Designing a Minibinder for a DUF2441 Protein

The target was a DUF2441 domain-containing protein from Allisonella histaminiformans, possibly a single domain of it.

Target sequence: MNLVKDKIFYHLDTKNFFEPGKSYSIGEKHNPFFAFYERFVPGVMTISNKPNDLMHEMMKYIRERIYEDERLKINPALPSRLKCLWVLPEEHLAERLQYWTGQLNSRKLVKLSCSGNVHRADQRFLLTQPFNFPMQRYMSHKYWSGEMMDEINQTANEEILFTGEIKVLEIMPINL

The site centered on a largely hydrophobic helical surface of the target, running from Pro51 through Met55, Met58 and Ile62 to the charged Arg65 and Asp69. Beside it lay a patch formed by the target's Phe131, Phe133, Pro134 and Arg137. The binder, 73 residues long, met this site with its first two helices.

Starting binder sequence: QDLLERFFDAFFRFYNKNKSRMNVNDVAILFKYFLAIYDAIRDGESKADIRAKFRAMMDAFGDDDESLLDFLD

Modelled complex:
Amino acid sequence: MNLVKDKIFYHLDTKNFFEPGKSYSIGEKHNPFFAFYERFVPGVMTISNKPNDLMHEMMKYIRERIYEDERLKINPALPSRLKCLWVLPEEHLAERLQYWTGQLNSRKLVKLSCSGNVHRADQRFLLTQPFNFPMQRYMSHKYWSGEMMDEINQTANEEILFTGEIKVLEIMPINL
Amino acid sequence: QDLLERFFDAFFRFYNKNKSRMNVNDVAILFKYFLAIYDAIRDGESKADIRAKFRAMMDAFGDDDESLLDFLD
Repeated sequence: MNLVKDKIFYHLDTKNFFEPGKSYSIGEKHNPFFAFYERFVPGVMTISNKPNDLMHEMMKYIRERIYEDERLKINPALPSRLKCLWVLPEEHLAERLQYWTGQLNSRKLVKLSCSGNVHRADQRFLLTQPFNFPMQRYMSHKYWSGEMMDEINQTANEEILFTGEIKVLEIMPINL
Repeated sequence: QDLLERFFDAFFRFYNKNKSRMNVNDVAILFKYFLAIYDAIRDGESKADIRAKFRAMMDAFGDDDESLLDFLD
């Protein structure tokens, strides 16, 4: 378990949810990426008229269910992907933002003071083919262990999950 | 043990067999059946209950291929 107190992290906000100076509690509700799956999958139904494309999107949700099930077996105190906030460390921030260049439109960079639970994982362990259930389970264990696939590509592939208390220190526009 | 793996294989056999006659709404309905069966297996429901749920899915799409249920043997 990796606990932090008043640690500086950054978040790429697409929803304009955060306000400067305000505090929030993260980890009780599904984050915006997974709130749709609580009722049905309306965003998936608007993505394509092709049944195969819809099936692929629904199997991405099943991957998330498998990863959540394995989290609960391994350590329920770890931040849930379904309820977490994704954060970026201050170290090498400029480099990390370059990996997101194609996704930075309409995003804001939010500076946070975070106190709570963090989990560092290699996003390469997020298996994109849920049709291989034993491999899904295996890769989810690697993800939740915090193992990095190699030493060379860590900055590019690291993701950090956070649950706990945050205070918004600053909101900055991102200039490419 | 590996019942979830055998379920995944049986489900995708069913889907691939029937997908040519499914529209987007059919796939959404199919996914609700998938989740109900997935949860039933994860919750340790009896093989009889799991068979009934999988057959209800088959019946909803007019598939009477009994070999699709072999994963429960």

All structures, and all reported gains, losses and neutral effects, were computational estimates rather than measurements. Each variant was made by swapping binder residues in the best design so far, called the parent, and only an improvement replaced that parent.

1. The first variant had glutamine in place of Leu4, which had packed against the target's Phe133 from helix 1. What the swap did was boost predicted binding, and the variant became the parent. Gln4 kept that packing and added a hydrogen bond to the target's Arg137. A side chain with a nonpolar stem and a polar tip probably suited these two neighbors, though packing also increased elsewhere.

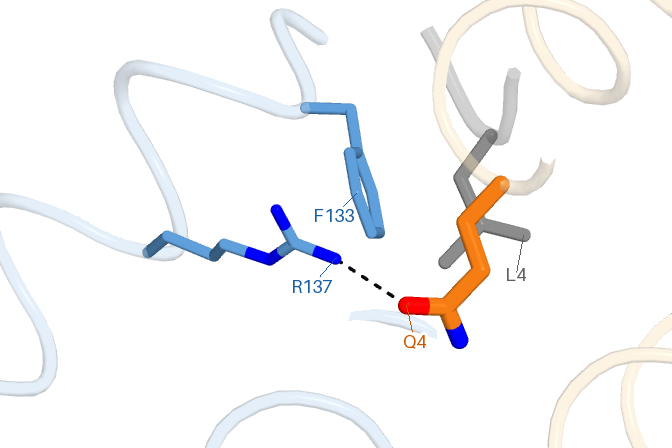
Glutamine in place of Leu4 beside the target's Phe133 and Arg137, with the old side chain gray, the new one orange and target residues blue. Here and below, any dashes link polar atoms that lie close in one sampled model; the description keeps to bonds found in a majority of the models.

2. Serine went in place of Asp2, aspartate in place of Asn25 and histidine in place of Tyr33. Asp2 had formed a salt bridge with the target's Arg137, Asn25 had hydrogen-bonded to its Gly43 backbone, and Tyr33 had made no lasting contact. The swaps appeared detrimental to predicted binding. Both polar links vanished and His33 added nothing, which plausibly explained the loss.

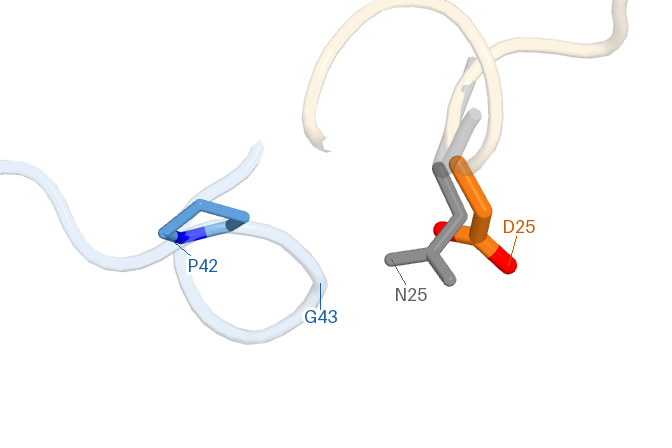
Aspartate in place of Asn25, near the target's Pro42 and Gly43.

3. This variant carried arginine in place of Tyr15, histidine in place of Leu30 and tryptophan in place of Tyr38. Tyr15 had rested on the target's Met55, which Leu30 only grazed, while Tyr38 had packed on its Ile66 and hydrogen-bonded to its Asp69. Relative to the parent, predicted binding deteriorated. Arg15 and Trp38 kept the old contacts, and Trp38 also reached the target's Phe133, but His30 lost touch and the binder's Phe8 left the target's Ile62. The larger ring may have disturbed nearby packing.

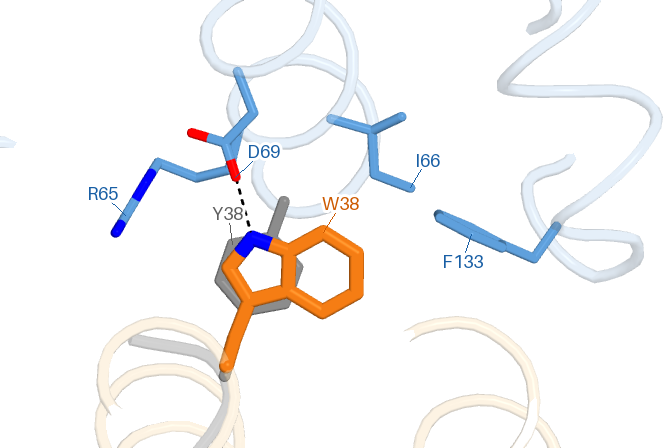
Tryptophan in place of Tyr38, with the target's Arg65, Ile66, Asp69 and Phe133.

4. Next came glutamine in place of Phe31, methionine in place of Tyr38 and asparagine in place of Asp39. Phe31 had lain against the target's Tyr37, Phe40, Met58 and Tyr61, Tyr38 had engaged its Ile66 and Asp69, and Asp39 had paired with its Arg65. The swaps badly hurt predicted binding, and no reliable pose emerged. Putting an amide in a hydrophobic site while removing a hydroxyl and a charge was probably too much at once.

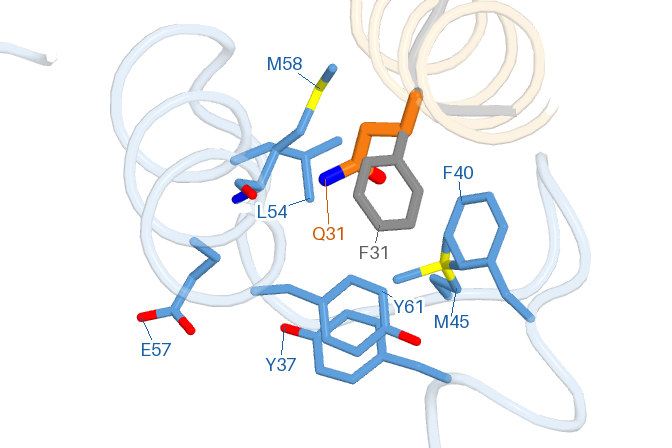
Glutamine in place of Phe31, overlaid on the parent's pose, among the target's Tyr37, Phe40, Met58 and Tyr61.

5. Glutamate went in place of Gln4, which had touched the target's Phe133 and hydrogen-bonded to its Arg137. The predicted verdict on binding was unfavorable. Glu4 kept the packing and made a salt bridge with that arginine, but the binder's Lys32 and Tyr38 lost packing on the target's Phe40 and Ile66, respectively. Shielding a charge from water beside an aromatic ring may have cost more than the bridge repaid.

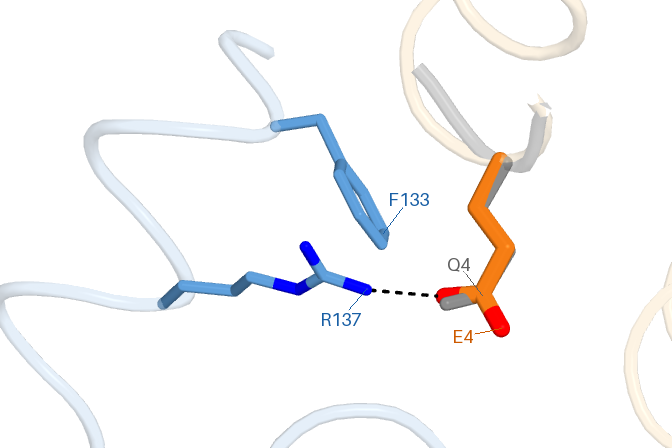
Glutamate in place of Gln4, beside the target's Phe133 and Arg137.

6. This variant had isoleucine in place of Gln4, lysine in place of Phe8 and tyrosine in place of Phe31. Gln4 had engaged the target's Phe133 and Arg137, Phe8 its Ile62, Ile66, Phe131 and Phe133, and Phe31 the aromatic cluster around its Met58. What the swaps did was sharply reduce predicted binding, leaving no trustworthy pose. A charged lysine among hydrophobic partners was a likely culprit, though it was never tested alone.

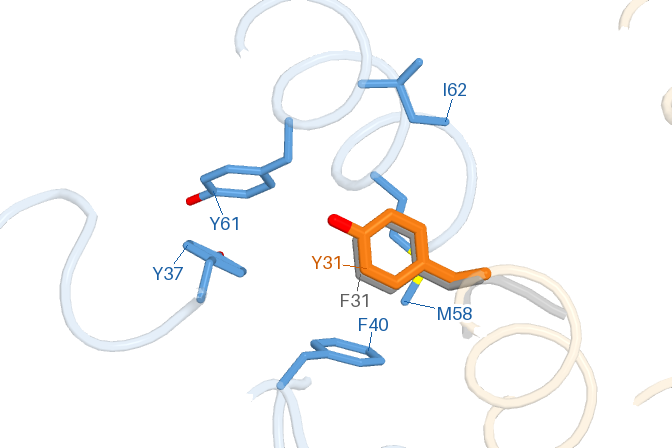
Tyrosine in place of Phe31, with the target's Tyr37, Phe40, Met58, Tyr61 and Ile62.

7. Histidine went in place of Tyr15, methionine in place of Leu35 and phenylalanine in place of Tyr38. Tyr15 had touched the target's Met55, Leu35 its Tyr61, and Tyr38 its Ile66 and Asp69. The combination appeared highly detrimental to predicted binding. His15 and Met35 kept their partners, and Met35 added the target's Arg65, but Phe38 touched only that arginine. Lacking a hydroxyl, it could not hydrogen-bond to the target's Asp69, which probably contributed.

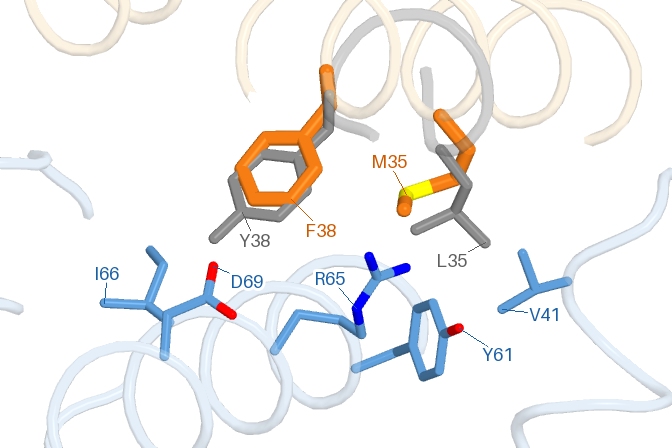
Phenylalanine in place of Tyr38 and methionine in place of Leu35, near the target's Tyr61, Arg65, Ile66 and Asp69.

8. The swaps were glutamine in place of Glu5, phenylalanine in place of Tyr15 and tyrosine in place of Met22. Glu5 had packed on the target's Phe133 and Pro134, Tyr15 had covered its Met55, and Met22 had brushed its Pro51. Against the parent, predicted binding declined. Gln5 gave up the proline and hydrogen-bonded to the target's Phe133 backbone, while the other two kept their contacts. The binder's Lys32 also left the target's Pro42. These small shifts offered no clear explanation.

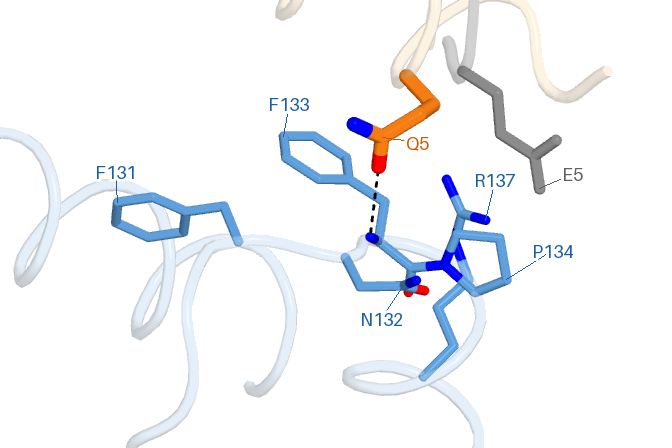
Glutamine in place of Glu5, near the target's Phe133, Pro134 and Arg137.

9. Next were alanine in place of Val24, valine in place of Ala28 and alanine in place of Phe31, all in helix 2. Val24 had touched the target's Asn49 and Leu54, Ala28 its Phe40 and Pro42, and Phe31 its Tyr37, Phe40, Met58 and Tyr61. The swaps greatly hurt predicted binding. Of those target residues, Ala24 kept only Asn49, Val28 only Pro42 and Ala31 only Met58. The two new alanines probably left the interface underfilled.

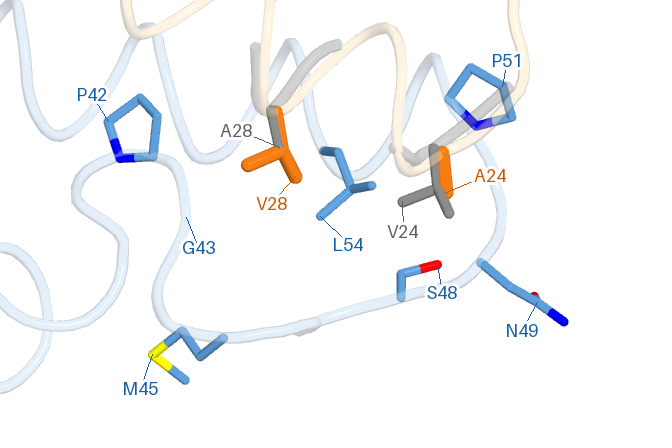
Alanine in place of Val24 and valine in place of Ala28, near the target's Pro42, Asn49 and Leu54.

10. This variant had methionine in place of Asn23, arginine in place of Asn25 and tryptophan in place of Tyr38. Asn23 had skimmed the target's Pro51, Asn25 had bonded to its Gly43 backbone, and Tyr38 had engaged its Ile66 and Asp69. The computed verdict on binding was unfavorable. Met23 remained peripheral, Arg25 lost the hydrogen bond, and Trp38 again added the target's Phe133. The binder's Phe8 once more left the target's Ile62, and its Arg42 lost a salt bridge to the target's Asp69, hinting that tryptophan crowded its neighbors.

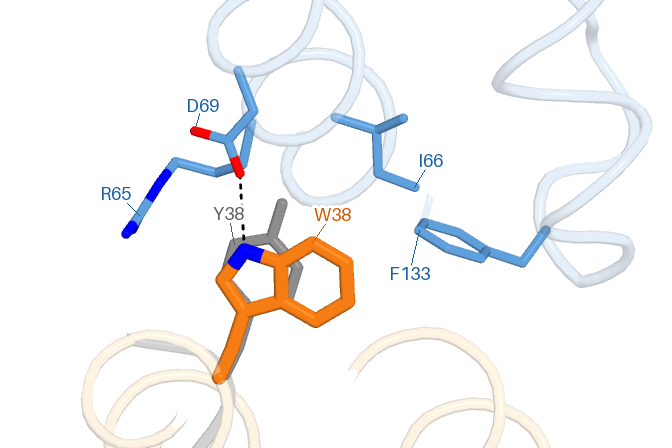
Tryptophan in place of Tyr38, among the target's Arg65, Ile66, Asp69 and Phe133.

11. Methionine went in place of Gln4, aspartate in place of Glu5 and valine in place of Phe31. Gln4 had contacted the target's Phe133 and Arg137, Glu5 its Phe133 and Pro134, and Phe31 its Tyr37, Phe40, Met58 and Tyr61. What the swaps did was raise predicted binding, and all three passed into the new parent. Met4 packed on the target's Phe133, while Asp5 touched its Pro134 and formed a salt bridge with its Arg137. Val31 settled on the target's Met55, Met58 and Ile62. Dividing packing and charge pairing between two residues may have helped, as may valine's compact fit, but no swap could be credited alone.

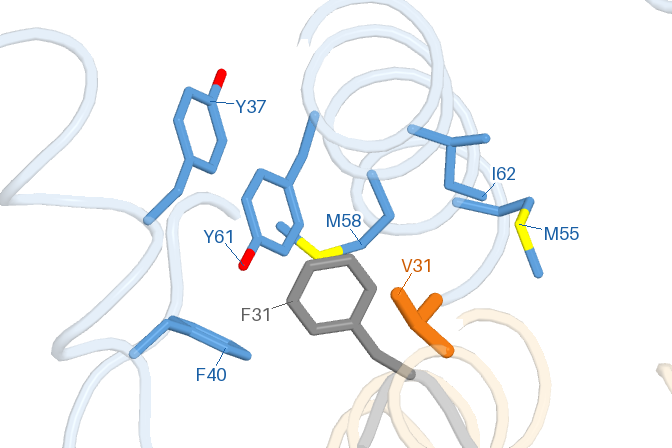
Valine in place of Phe31, with the target's Tyr37, Phe40, Met55, Met58, Tyr61 and Ile62.

12. The swaps were methionine in place of Phe8, valine in place of Tyr15 and leucine in place of Val31. Phe8 had touched the target's Ile66 and Phe131 through Phe133, Tyr15 its Asn52 and Met55, and Val31 its Met55, Met58 and Ile62. The set appeared detrimental to predicted binding. Met8 lost the target's Phe131 and Asn132, and Val15 lost the hydrogen bond to its Asn52. Leu31 reached the target's Phe40 and Tyr61, but the binder's Val24 lost contacts, suggesting that helix 2 had shifted.

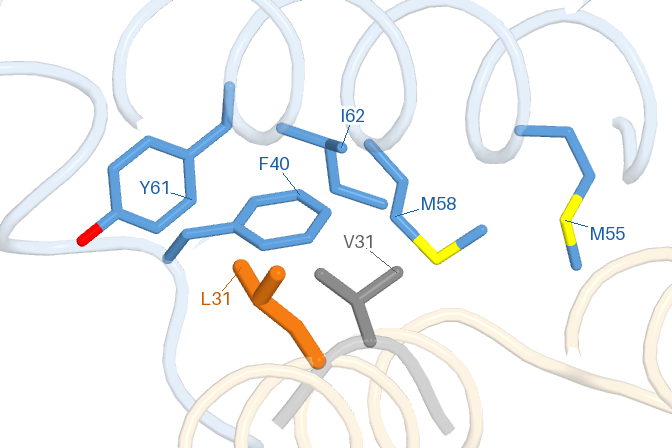
Leucine in place of Val31, with the target's Phe40, Met55, Met58, Tyr61 and Ile62.

13. Tyrosine went in place of Met4, valine in place of Phe12 and methionine in place of Val27. Met4 had packed on the target's Phe133, Phe12 on its Met59 and Phe131, and Val27 on its Pro51, Leu54 and Met55. Relative to the parent, predicted binding deteriorated steeply. Tyr4 moved to the target's Arg137, Val12 moved to its Phe133, and Met27 kept only its Met55. Neighboring binder residues changed partners too, so helix 1 had probably slid out of position.

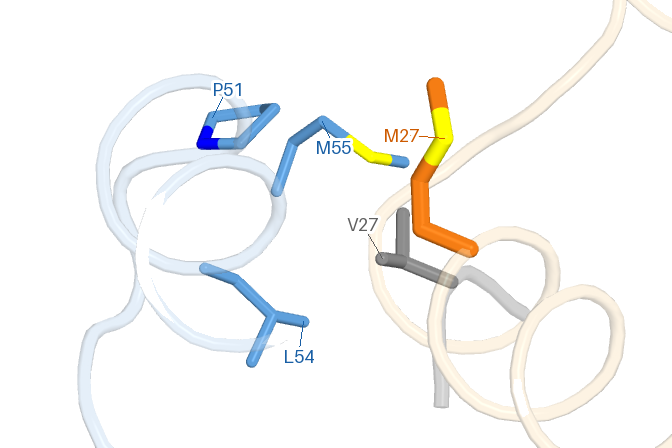
Methionine in place of Val27, beside the target's Pro51, Leu54 and Met55.

14. Next came alanine in place of Val31, glutamine in place of Phe34 and isoleucine in place of Leu35. Val31 had touched the target's Met55, Met58 and Ile62, Phe34 its Ile62, and Leu35 its Tyr61 and Arg65. The swaps severely hurt predicted binding. Of those target residues, Ala31 kept only Met58 and Ile35 only Tyr61, while Gln34 set a polar group against Ile62. Thinner hydrophobic cover was the likely cause.

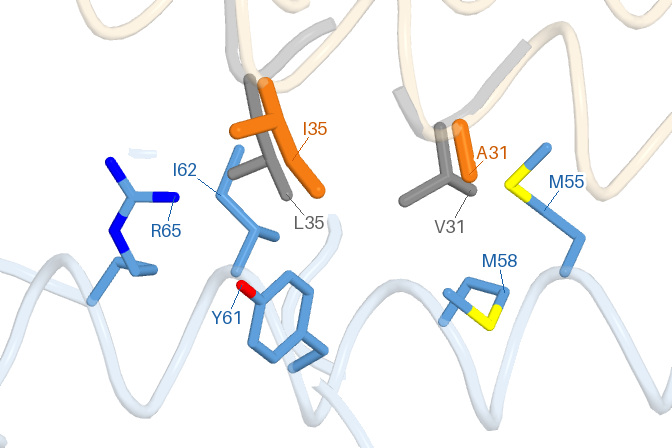
Isoleucine in place of Leu35 and alanine in place of Val31, facing the target's Met55, Met58, Tyr61, Ile62 and Arg65.

15. Threonine went in place of Asn23, a loop residue that had only grazed the target's Pro51. The predicted verdict on binding was roughly neutral, and the parent was retained. Thr23 made the same glancing contact, with minor shifts nearby, so this edge position probably contributed little directly.

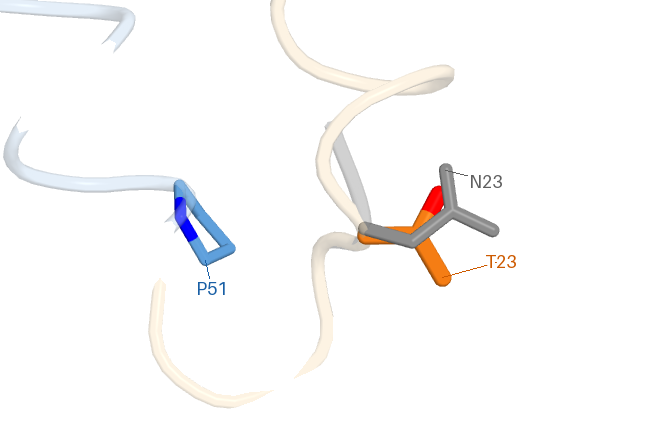
Threonine in place of Asn23, near the target's Pro51.

16. This variant had phenylalanine in place of Leu30, valine in place of Leu35 and phenylalanine in place of Arg42. Leu30 had brushed the target's Met55, and Leu35 had packed on its Tyr61 and Arg65. Arg42 had formed a salt bridge with the target's Asp69, despite lying near the like charge of that arginine. What the swaps did was greatly reduce predicted binding, and no dependable pose was found. Losing the bridge and shortening residue 35 were both plausible causes.

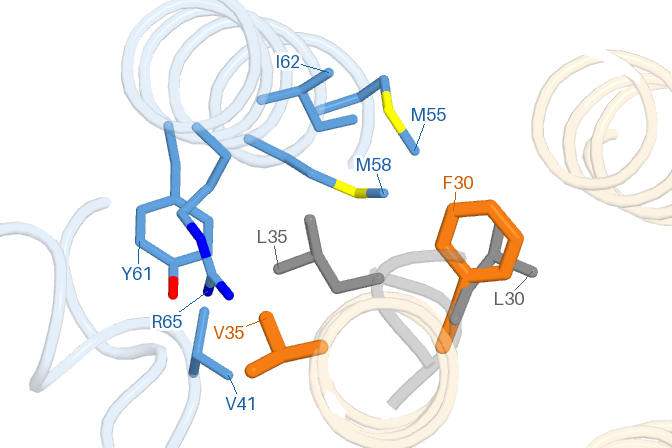
Valine in place of Leu35 and phenylalanine in place of Leu30, near the target's Met55, Tyr61 and Arg65.

17. Threonine went in place of Asn23, valine in place of Ala28 and threonine in place of Asp49. Asn23 had skimmed the target's Pro51, Ala28 had packed on its Pro42, and Asp49, in helix 3, had made no lasting contact. The swaps appeared beneficial to predicted binding, and all three were kept. Val28 now packed on the target's Met45, while neither threonine gained a partner. Since Thr23 alone had been about neutral, the gain might have come from Val28 or indirectly from Thr49. Val28 had also been part of the much poorer variant 9, so any benefit probably depended on its neighbors.

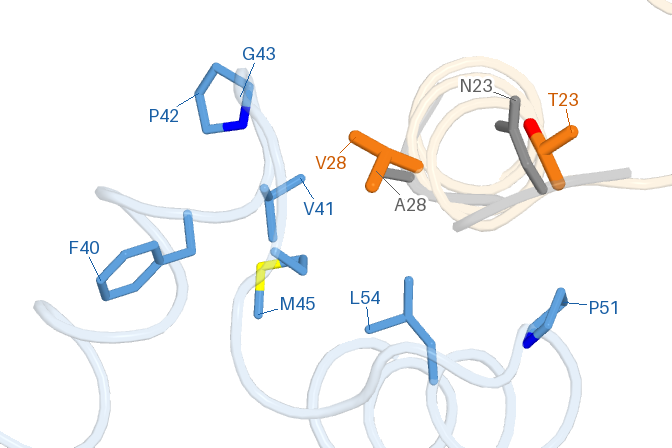
Valine in place of Ala28 and threonine in place of Asn23, near the target's Pro42, Met45 and Pro51.

Variant 17 was the best overall, with a confidently modelled interface and far better predicted binding than the start. It carried Met4, Asp5, Thr23, Val28, Val31 and Thr49.

Final binder sequence: QDLMDRFFDAFFRFYNKNKSRMTVNDVVILVKYFLAIYDAIRDGESKATIRAKFRAMMDAFGDDDESLLDFLD

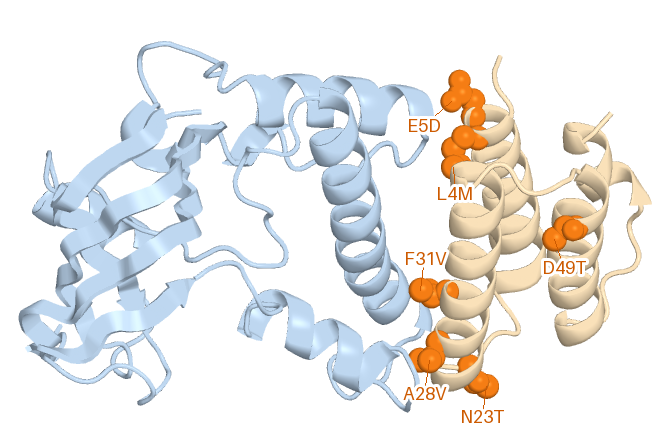
The final complex, with the target pale blue, the binder pale orange and side chains that differ from the start as orange spheres.

The predictions favored a hydrophobic center with polar links at its edges, although most swaps came in groups and single preferences remained tentative. On binder helix 1, the aromatic Phe8, Phe11, Phe12 and Tyr15 covered the target's Met55, Met59, Ile66, Phe131 and Phe133. Binder position 4 did best with an unbranched, uncharged side chain against the target's Phe133. On helix 2, compact valines at 24, 27, 28 and 31, followed by Phe34 and Leu35, matched the target surface from Met45 to Ile62.

At the edges, the favored design paired the binder's Asp2 and Asp5 with the target's Arg137, and its Asp39 with the target's Arg65. The binder's Tyr15 bonded to the target's Asn52, and its Tyr38 and Arg42 to the target's Asp69. The predictions argued against glutamate at binder position 4, alanine at 31, polar or charged side chains in the hydrophobic center, and replacing Tyr15 or Tyr38.